Q: Which surface of the target does this minibinder cover? The target is ribosomal protein S18-alanine N-acetyltransferase from Clostridium, possibly just one domain of it.

Target sequence: MKRRLNKMTDLTVEKLSPLNILGVKDICDLSFATPWSLISIEKELINKNAVYIVIRLGNKVVAFGGCWLILDEAHITNIAVHPNFRGNSFGDIVVENLINSCKELKISSMTLEVRASNLAAINLYKKHNFTLEGVRKNFYEHPNEDAHIMWNYNI

Starting binder: DKDLKEKLEKLKSVDDEDPEEIIEIMKEGFKVLRKFFRKYLKKHPDDVELYDKRKEIKMKVQEAIDKEQYEKLPKIKKEFIELLKQVIEKAKQ

Computed backbone of the complex, before any changes:
């Protein structure tokens, strides 16, 4: 069931924490063929070179995303919106907040890989000034699929 | 091309006992490589072997900085020198 909100008055944008990690795990399980384990998400929580944004509506985690900081670059790891909350621009909010957090950390550019068939994600990234720059053949499994390499060189 | 060769020569000449200078030259080199691969991948979008090697070396530099393992920098420098040589050869093609 998709929910549409007339107003975003109950929206909280926050960092990954022990309080929201189970909600993030739930979204991973709903979103990815090979979801991160809870242990893997806990490693991201303590990773000093990781930036993770979590979006809550009230007490419910509805979206998250993050990146690894490698010198002056950020490498996006995952972005996902809870299936029942898609169509409410939560993906845009995650990407925008990741970019802003990276700017504050003196990051100059961002990159990611995305399934070639994931047109919704590709369009989201293009809206935020990412461009298609390359292809990793047969990068993904289950199913086997190429990855597009995308960059935003000017954050 | 000229910028790539310049960074290669700077990296060859830097003292292994000067980790801050090694890191600074590598940071400059990664910026030059990013500009190179931006152009290169537009023409050869699936030729990502050296592009991926760039990421691997960058991660090793970040890890060495994070863990204060500066004794690893001379070996990482040698890997980066080899990458720059290979990229310069690609640039001639």
């Amino acid at each position: 069931m998709k929910r549409r909100l007339n107003k975003m008055t109950d929206l909280t944008v926050e960092k990954l924490s022990p309080l929201n990690i189970l909600g993030v795990k739930d979204i991973c399980d709903l979103s990815f063929a090979t979801p991160w384990s809870l242990i893997s998400i806990e490693k991201e929580l303590i990773n000093k070179n990781a930036v993770y944004i979590v979006i809550r509506l009230g007490n419910k985690v509805v979206a998250f995303g993050g990146c690894w900081l490698i010198l002056d670059e950020a490498h996006i790891t995952n972005i996902a919106v809870h299936p029942n909350f898609r169509g409410n621009s939560f993906g845009d909010i995650v990407v925008e907040n990741l970019i802003n957090s990276c700017k504050e950390l003196k990051i100059s550019s961002m990159t990611l890989e995305v399934r070639a068939s994931n047109l919704a994600a590709i369009n989201l990234y293009k809206k935020h000034n990412f461009t298609l720059e390359g292809v990793r053949k047969n990068f993904y499994e289950h199913p086997n699929e190429d990855a597009h390499i995308m960059w935003n060189y000017n954050i | 091309d000229k910028d790539l060769k310049e960074k290669l020569e700077k990296l060859k000449s830097v003292d292994d006992e000067d980790p801050e200078e090694i890191i600074e030259i590598m940071k400059e080199g990664f910026k030059v490589l990013r500009k190179f691969f931006r152009k290169y991948l537009k023409k050869h979008p699936d030729d990502v072997e050296l592009y991926d090697k760039r990421k691997e070396i960058k991660m090793k530099v970040q890890e060495a900085i994070d863990k204060e393992q500066y004794e690893k920098l001379p070996k990482i420098k040698k890997e980066f020198i080899e990458l720059l040589k290979q990229v310069i050869e690609k640039a001639k093609q």

A: It covers a patch of strands and adjoining loops, mixing hydrophobic and charged side chains. Every structure and binding outcome here is computed rather than measured.

From the binder's second helix, Lys27 and Phe30 rest against target Leu71, while Arg34 forms salt bridges with target Asp72 and Glu73. The following loop meets target Val135 and Lys137. The third helix runs from target Arg136, Ile149 and Trp151 past Ile70 to Asn49.

Q: With this design as the template, how does changing binder aspartate 66 to leucine affect affinity?

A: Predicted affinity decreases. Asp66, in the third helix, hydrogen-bonds to target Asn49, which leucine only grazes. Binder Gln62 gains a bond to the target's Leu69 backbone, but leucine may be left unfavorably exposed at this polar edge.

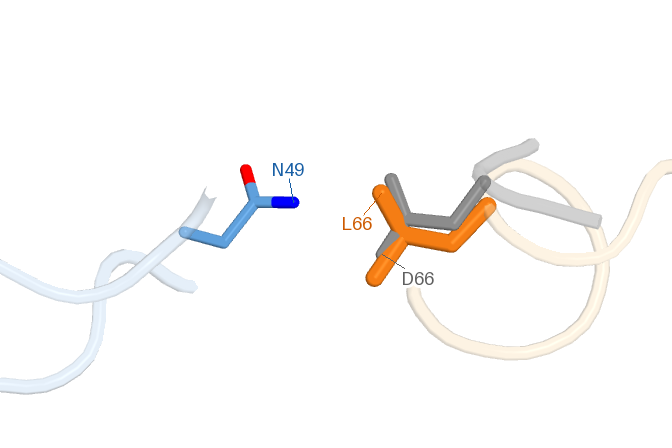
Aspartate 66 to leucine beside target Asn49, with the old side chain gray, the new one orange and target residues blue. The close-ups each come from a single predicted structure, whose polar contacts are dashed; the discussion ignores those that don't recur across predictions.

Q: Tell me whether aspartate 66 to proline affects binding.

A: It doesn't appear to in the prediction. The Asn49 bond disappears, as do the salt bridges from binder Arg34 to target Glu73 and binder Asp46 to target Lys137. New contacts from binder Lys55 and Gln62 may compensate.

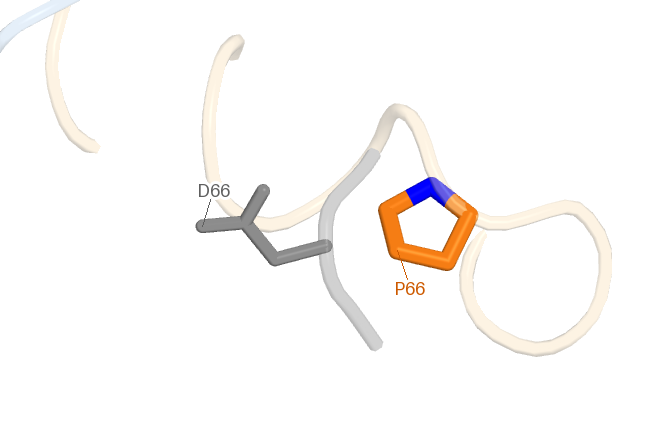
Aspartate 66 to proline, with the old binder laid onto the new pose and no target residue near enough to draw.

Q: Is glutamine 62 to tyrosine an improvement or a regression?

A: A predicted regression. This third-helix glutamine hydrogen-bonds to the backbone of target Leu71. Tyrosine instead bonds to target Asn49 and lies against it and Ile70. Contacts also form elsewhere, so the decline has no clear explanation, though the ring may be too bulky.

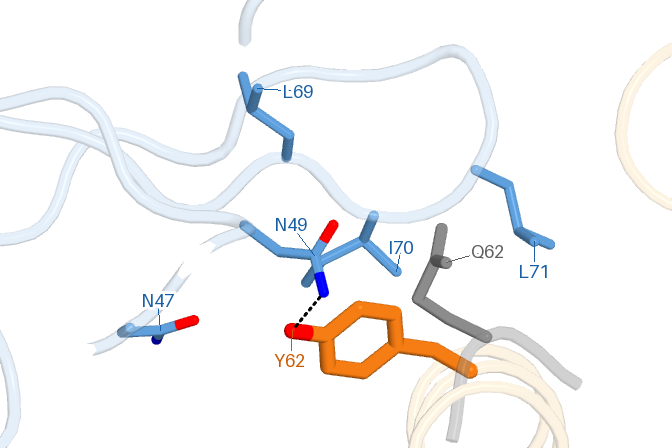
Glutamine 62 to tyrosine among target Asn49, Ile70 and Leu71.

Q: Evaluate the effect of glutamine 62 to leucine.

A: No discernible effect on computed affinity. Leucine trades the backbone bond for contact with target Asn49, and binder Lys27 leaves target Leu71. That bond therefore seems dispensable.

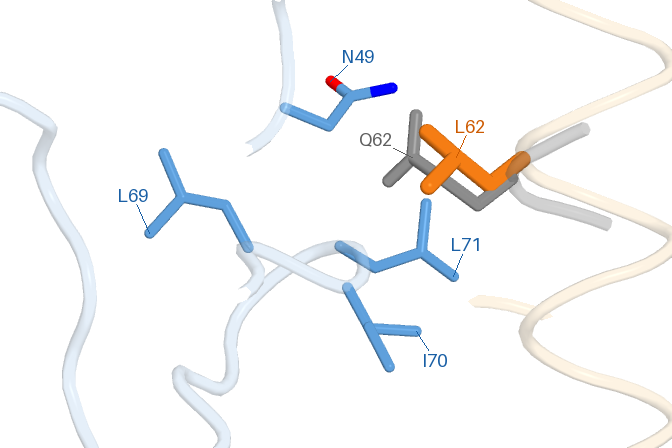
Glutamine 62 to leucine near target Asn49, Ile70 and Leu71.

Q: Does valine 48 to leucine affect binding?

A: It seems to: predicted binding improves. Valine, early in the third helix, scarcely reaches target Val135, Arg136 and Ile149. The longer leucine settles against Arg136 and Ile149, probably burying more nonpolar surface, since even arginine has a hydrocarbon stem. Binder Lys27 loses its contact with target Leu71. This candidate becomes the template.

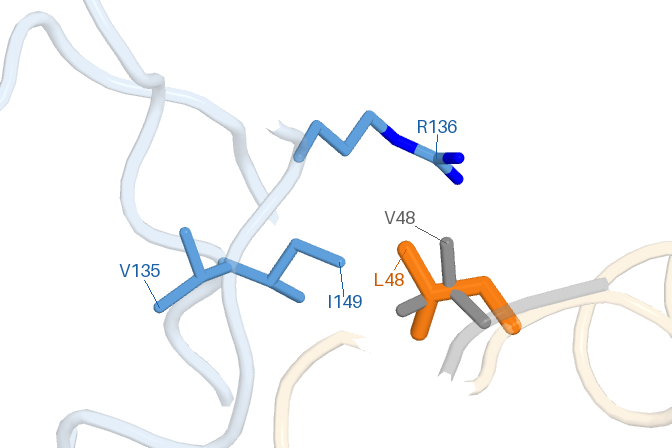
Valine 48 to leucine beside target Val135, Arg136 and Ile149.

Q: Is arginine 38 to glutamine better or worse than that template?

A: Neither; it is predicted to perform on par. Both side chains lean on target Tyr153 from the second helix, suggesting that this contact needs no positive charge.

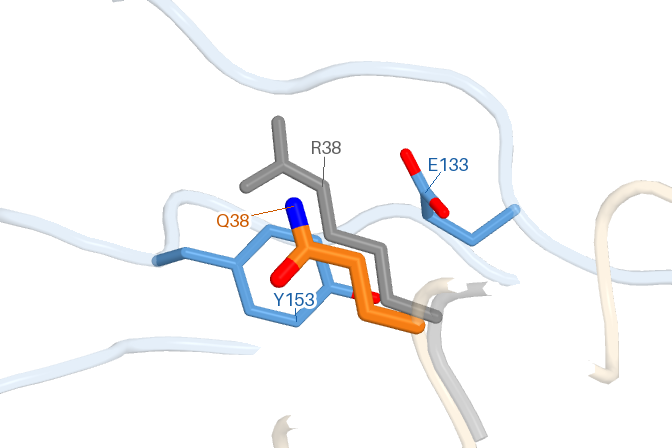
Arginine 38 to glutamine near target Glu133 and Tyr153.

Q: What does leucine 48 to isoleucine do to affinity?

A: Modelled affinity decreases. Isoleucine still meets target Arg136 but loses Ile149. Like valine, it branches close to the backbone, so leucine's more distant fork may be what lets it span the site.

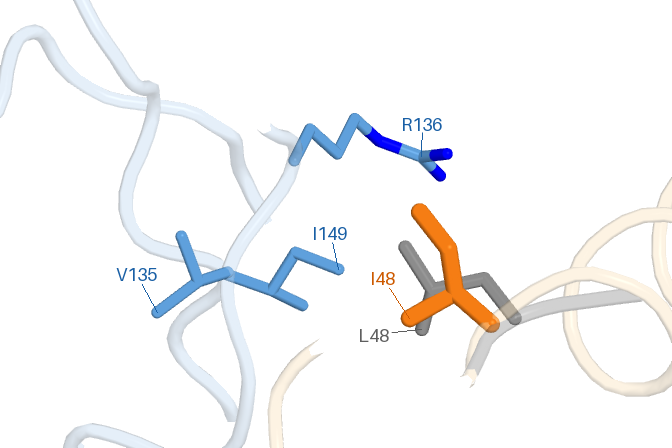
Leucine 48 to isoleucine with target Val135, Arg136 and Ile149.

Q: Tell me whether arginine 38 to asparagine alters binding.

A: It isn't predicted to. Asparagine keeps the contact with target Tyr153 and adds a backbone-mediated hydrogen bond with Glu133. Binder Lys58 gains a bond to the target's Ile70 backbone, while binder Arg34 loses its bridge to target Asp72. These shifts may cancel.

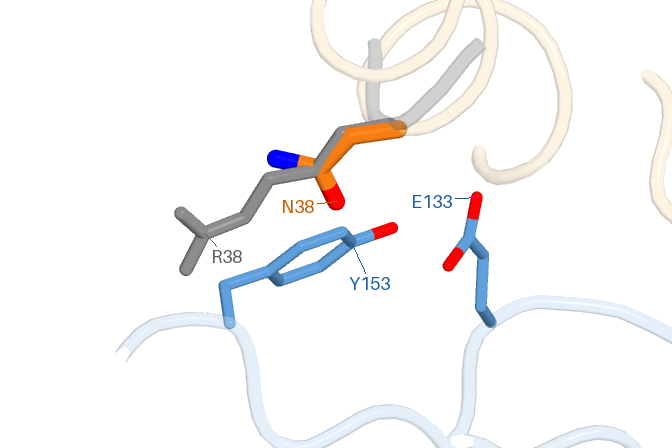
Arginine 38 to asparagine near target Glu133 and Tyr153.

Q: In terms of binding, is proline 45 to leucine an improvement or a regression?

A: A regression, as computed. This loop position keeps its backbone-to-backbone hydrogen bond with target Val135, and leucine adds packing against Gly134 and Val135. The contacts do not account for the decline.

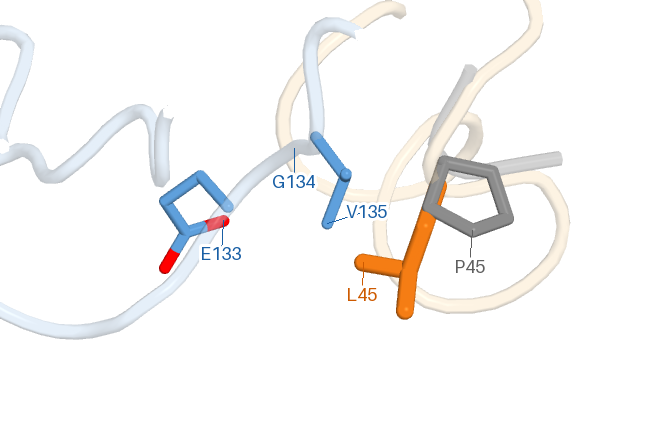
Proline 45 to leucine alongside target Glu133, Gly134 and Val135.

Q: Evaluate aspartate 66 to serine.

A: Predicted affinity shows no discernible change. In this template, aspartate touches target Lys48 and bonds to Asn49. Serine keeps just the bond, while binder Gln62 gains contact with target Ile70. A small, neutral polar residue apparently suffices.

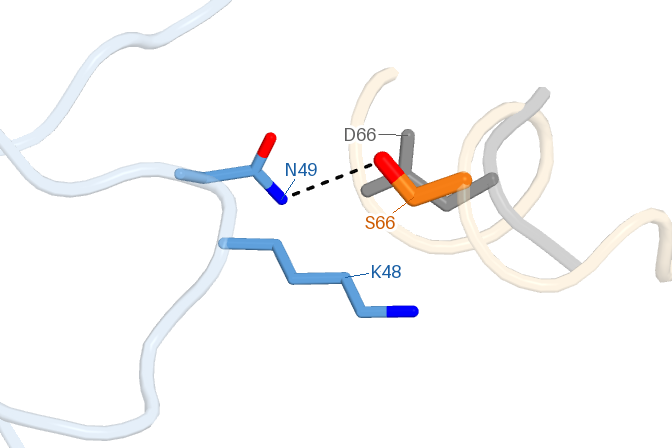
Aspartate 66 to serine beside target Lys48 and Asn49.

Q: Does arginine 54 to alanine affect binding?

A: Not noticeably, in the prediction. Alanine removes this third-helix salt bridge to target Glu73, and binder Lys58 loses its bridge to target Asp72. Binder Lys55 also nears the like-charged target Arg136, while binder Gln62 meets target Ile70. The lost bridges may contribute little overall.

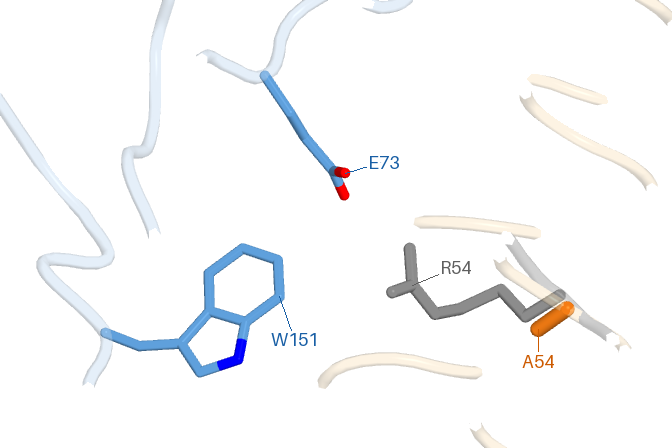
Arginine 54 to alanine near target Glu73 and Trp151.

Q: Is lysine 31 to tyrosine a step forward or back?

A: Neither; computed binding is on par. Lysine, in the second helix, only brushes target Asp72, and tyrosine finds no lasting partner. The position seems peripheral.

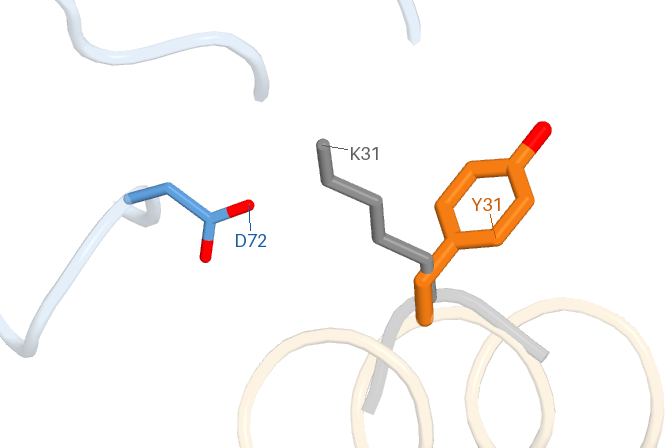
Lysine 31 to tyrosine near target Asp72.

Q: How does lysine 58 to methionine affect affinity?

A: Predicted affinity increases. This third-helix lysine lies against target Ile70, Leu71 and Glu73 and forms salt bridges with Asp72 and Glu73. Methionine keeps the packing without the bridges. Stripping water from a charged group is costly, and the bridges may not repay that cost here. This candidate, which also carries Leu48, becomes the template.

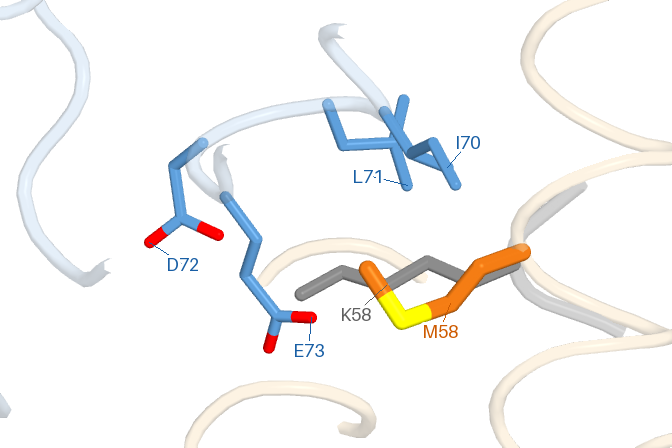
Lysine 58 to methionine among target Ile70, Leu71, Asp72 and Glu73.

Q: Tell me whether leucine 48 to tyrosine affects binding.

A: It seems to: modelled binding weakens. Tyrosine still meets target Arg136 and Ile149, and now touches Val135 and bonds to its backbone. However, binder Pro45 loses its own bond to Val135, and binder Arg34 loses its links to target Asp72 and Ser109. Despite new salt bridges from binder Lys31 and Arg38, the larger ring may nudge the binder into a poorer fit.

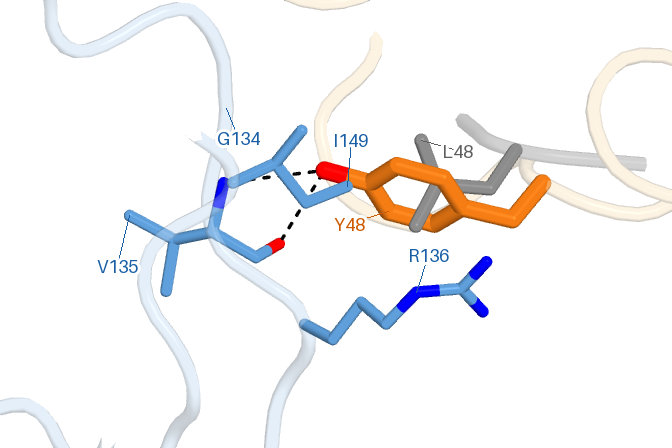
Leucine 48 to tyrosine with target Val135, Arg136 and Ile149.

Q: Is glutamine 62 to valine an improvement or a regression?

A: Neither; it is expected to bind comparably. Valine swaps the backbone bond for packing against target Ile70 and Leu71, while binder Val61 slips off Leu71. As with leucine here, a modest hydrophobic side chain seems tolerated.

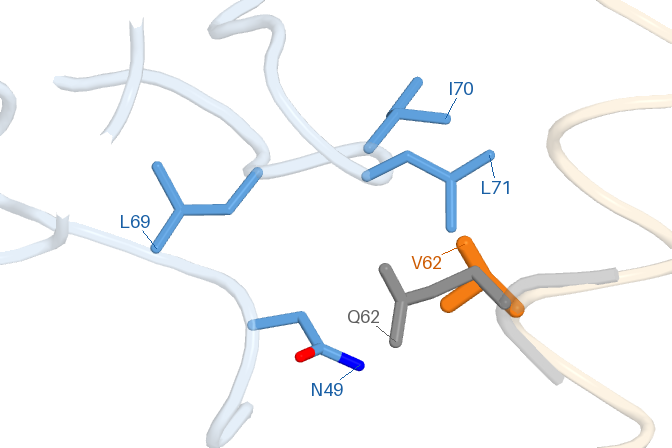
Glutamine 62 to valine near target Asn49, Ile70 and Leu71.

Q: Evaluate the effect of proline 45 to lysine.

A: No discernible effect on predicted affinity. The backbone bond to target Val135 persists. Since lysine is tolerated, losing proline's rigidity is unlikely by itself to explain leucine's result on the earlier template.

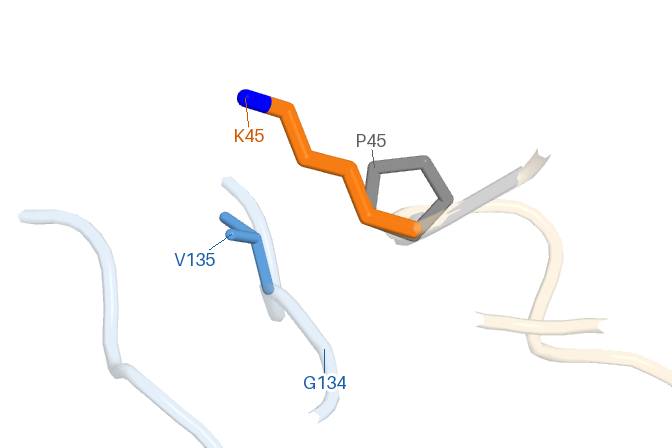
Proline 45 to lysine alongside target Gly134 and Val135.

Q: With Met58 in place, does arginine 38 to glutamine affect binding?

A: It doesn't appear to, as modelled. Glutamine again takes over arginine's contact with target Tyr153, so the replacement is neutral on both templates.

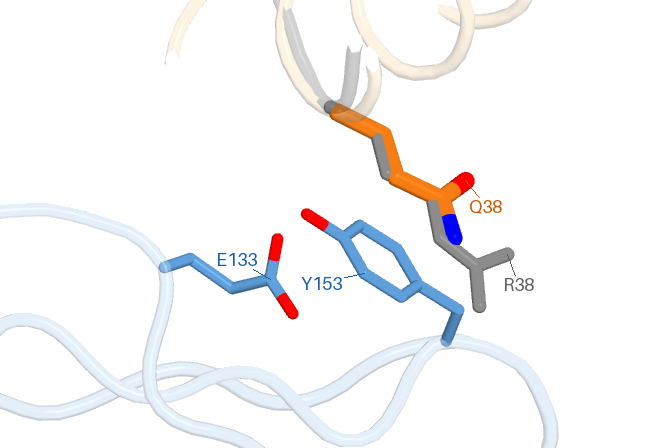
Arginine 38 to glutamine beside target Glu133 and Tyr153.

Q: Is valine 61 to methionine better or worse than the template?

A: Neither; predicted binding is level. Both residues reach target Leu71 from the third helix, and methionine's extra length finds no new partner.

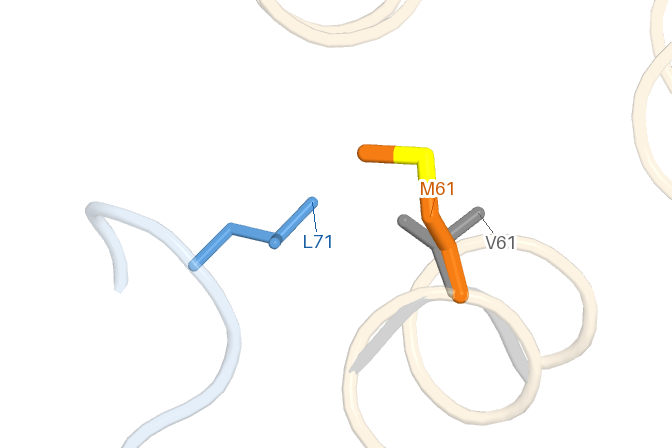
Valine 61 to methionine next to target Leu71.

Q: Which design is best overall?

A: The one carrying valine 48 to leucine and lysine 58 to methionine. Its predicted binding is far better than the starting design's, and its interface is modelled with confidence.

Final binder: DKDLKEKLEKLKSVDDEDPEEIIEIMKEGFKVLRKFFRKYLKKHPDDLELYDKRKEIMMKVQEAIDKEQYEKLPKIKKEFIELLKQVIEKAKQ

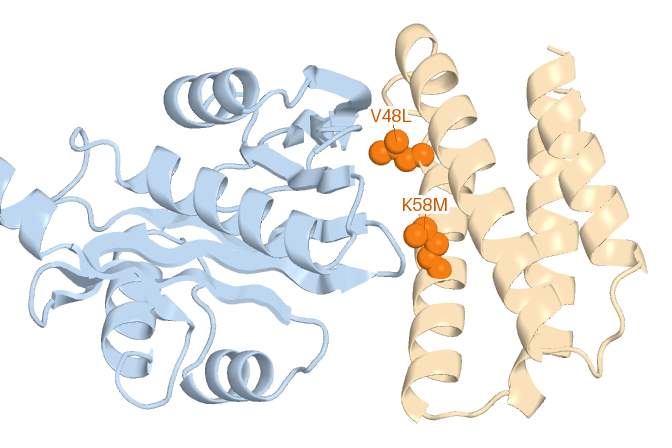
The final complex, with the target pale blue, the binder pale orange and the replaced side chains, Leu48 and Met58, as orange spheres.

Q: What does this target want from a binder?

A: The predictions favor well-fitted hydrophobic side chains at binder positions 48 and 58: leucine against target Arg136 and Ile149, and methionine rather than lysine against target Ile70, Leu71 and Glu73. Around them, binder Phe30, Met59 and Val61 help cover target Ile70 and Leu71, and binder Tyr51 meets target Ile149 and Trp151.

Polar links join binder Arg34 to target Asp72 and Glu73, binder Asp52 to target Arg136, and the backbone of binder position 45 to target Val135. No candidate replaces Phe30, Arg34, Tyr51, Asp52 or Met59, so their importance is inferred from contacts alone.

Binder positions 31, 38, 54 and 61 accept the replacements tried without benefit. The predictions disfavor valine, isoleucine or tyrosine at 48, tyrosine at 62, and leucine at 45 or 66. On this surface, they appear to reward a matching shape more than added bulk or extra salt bridges.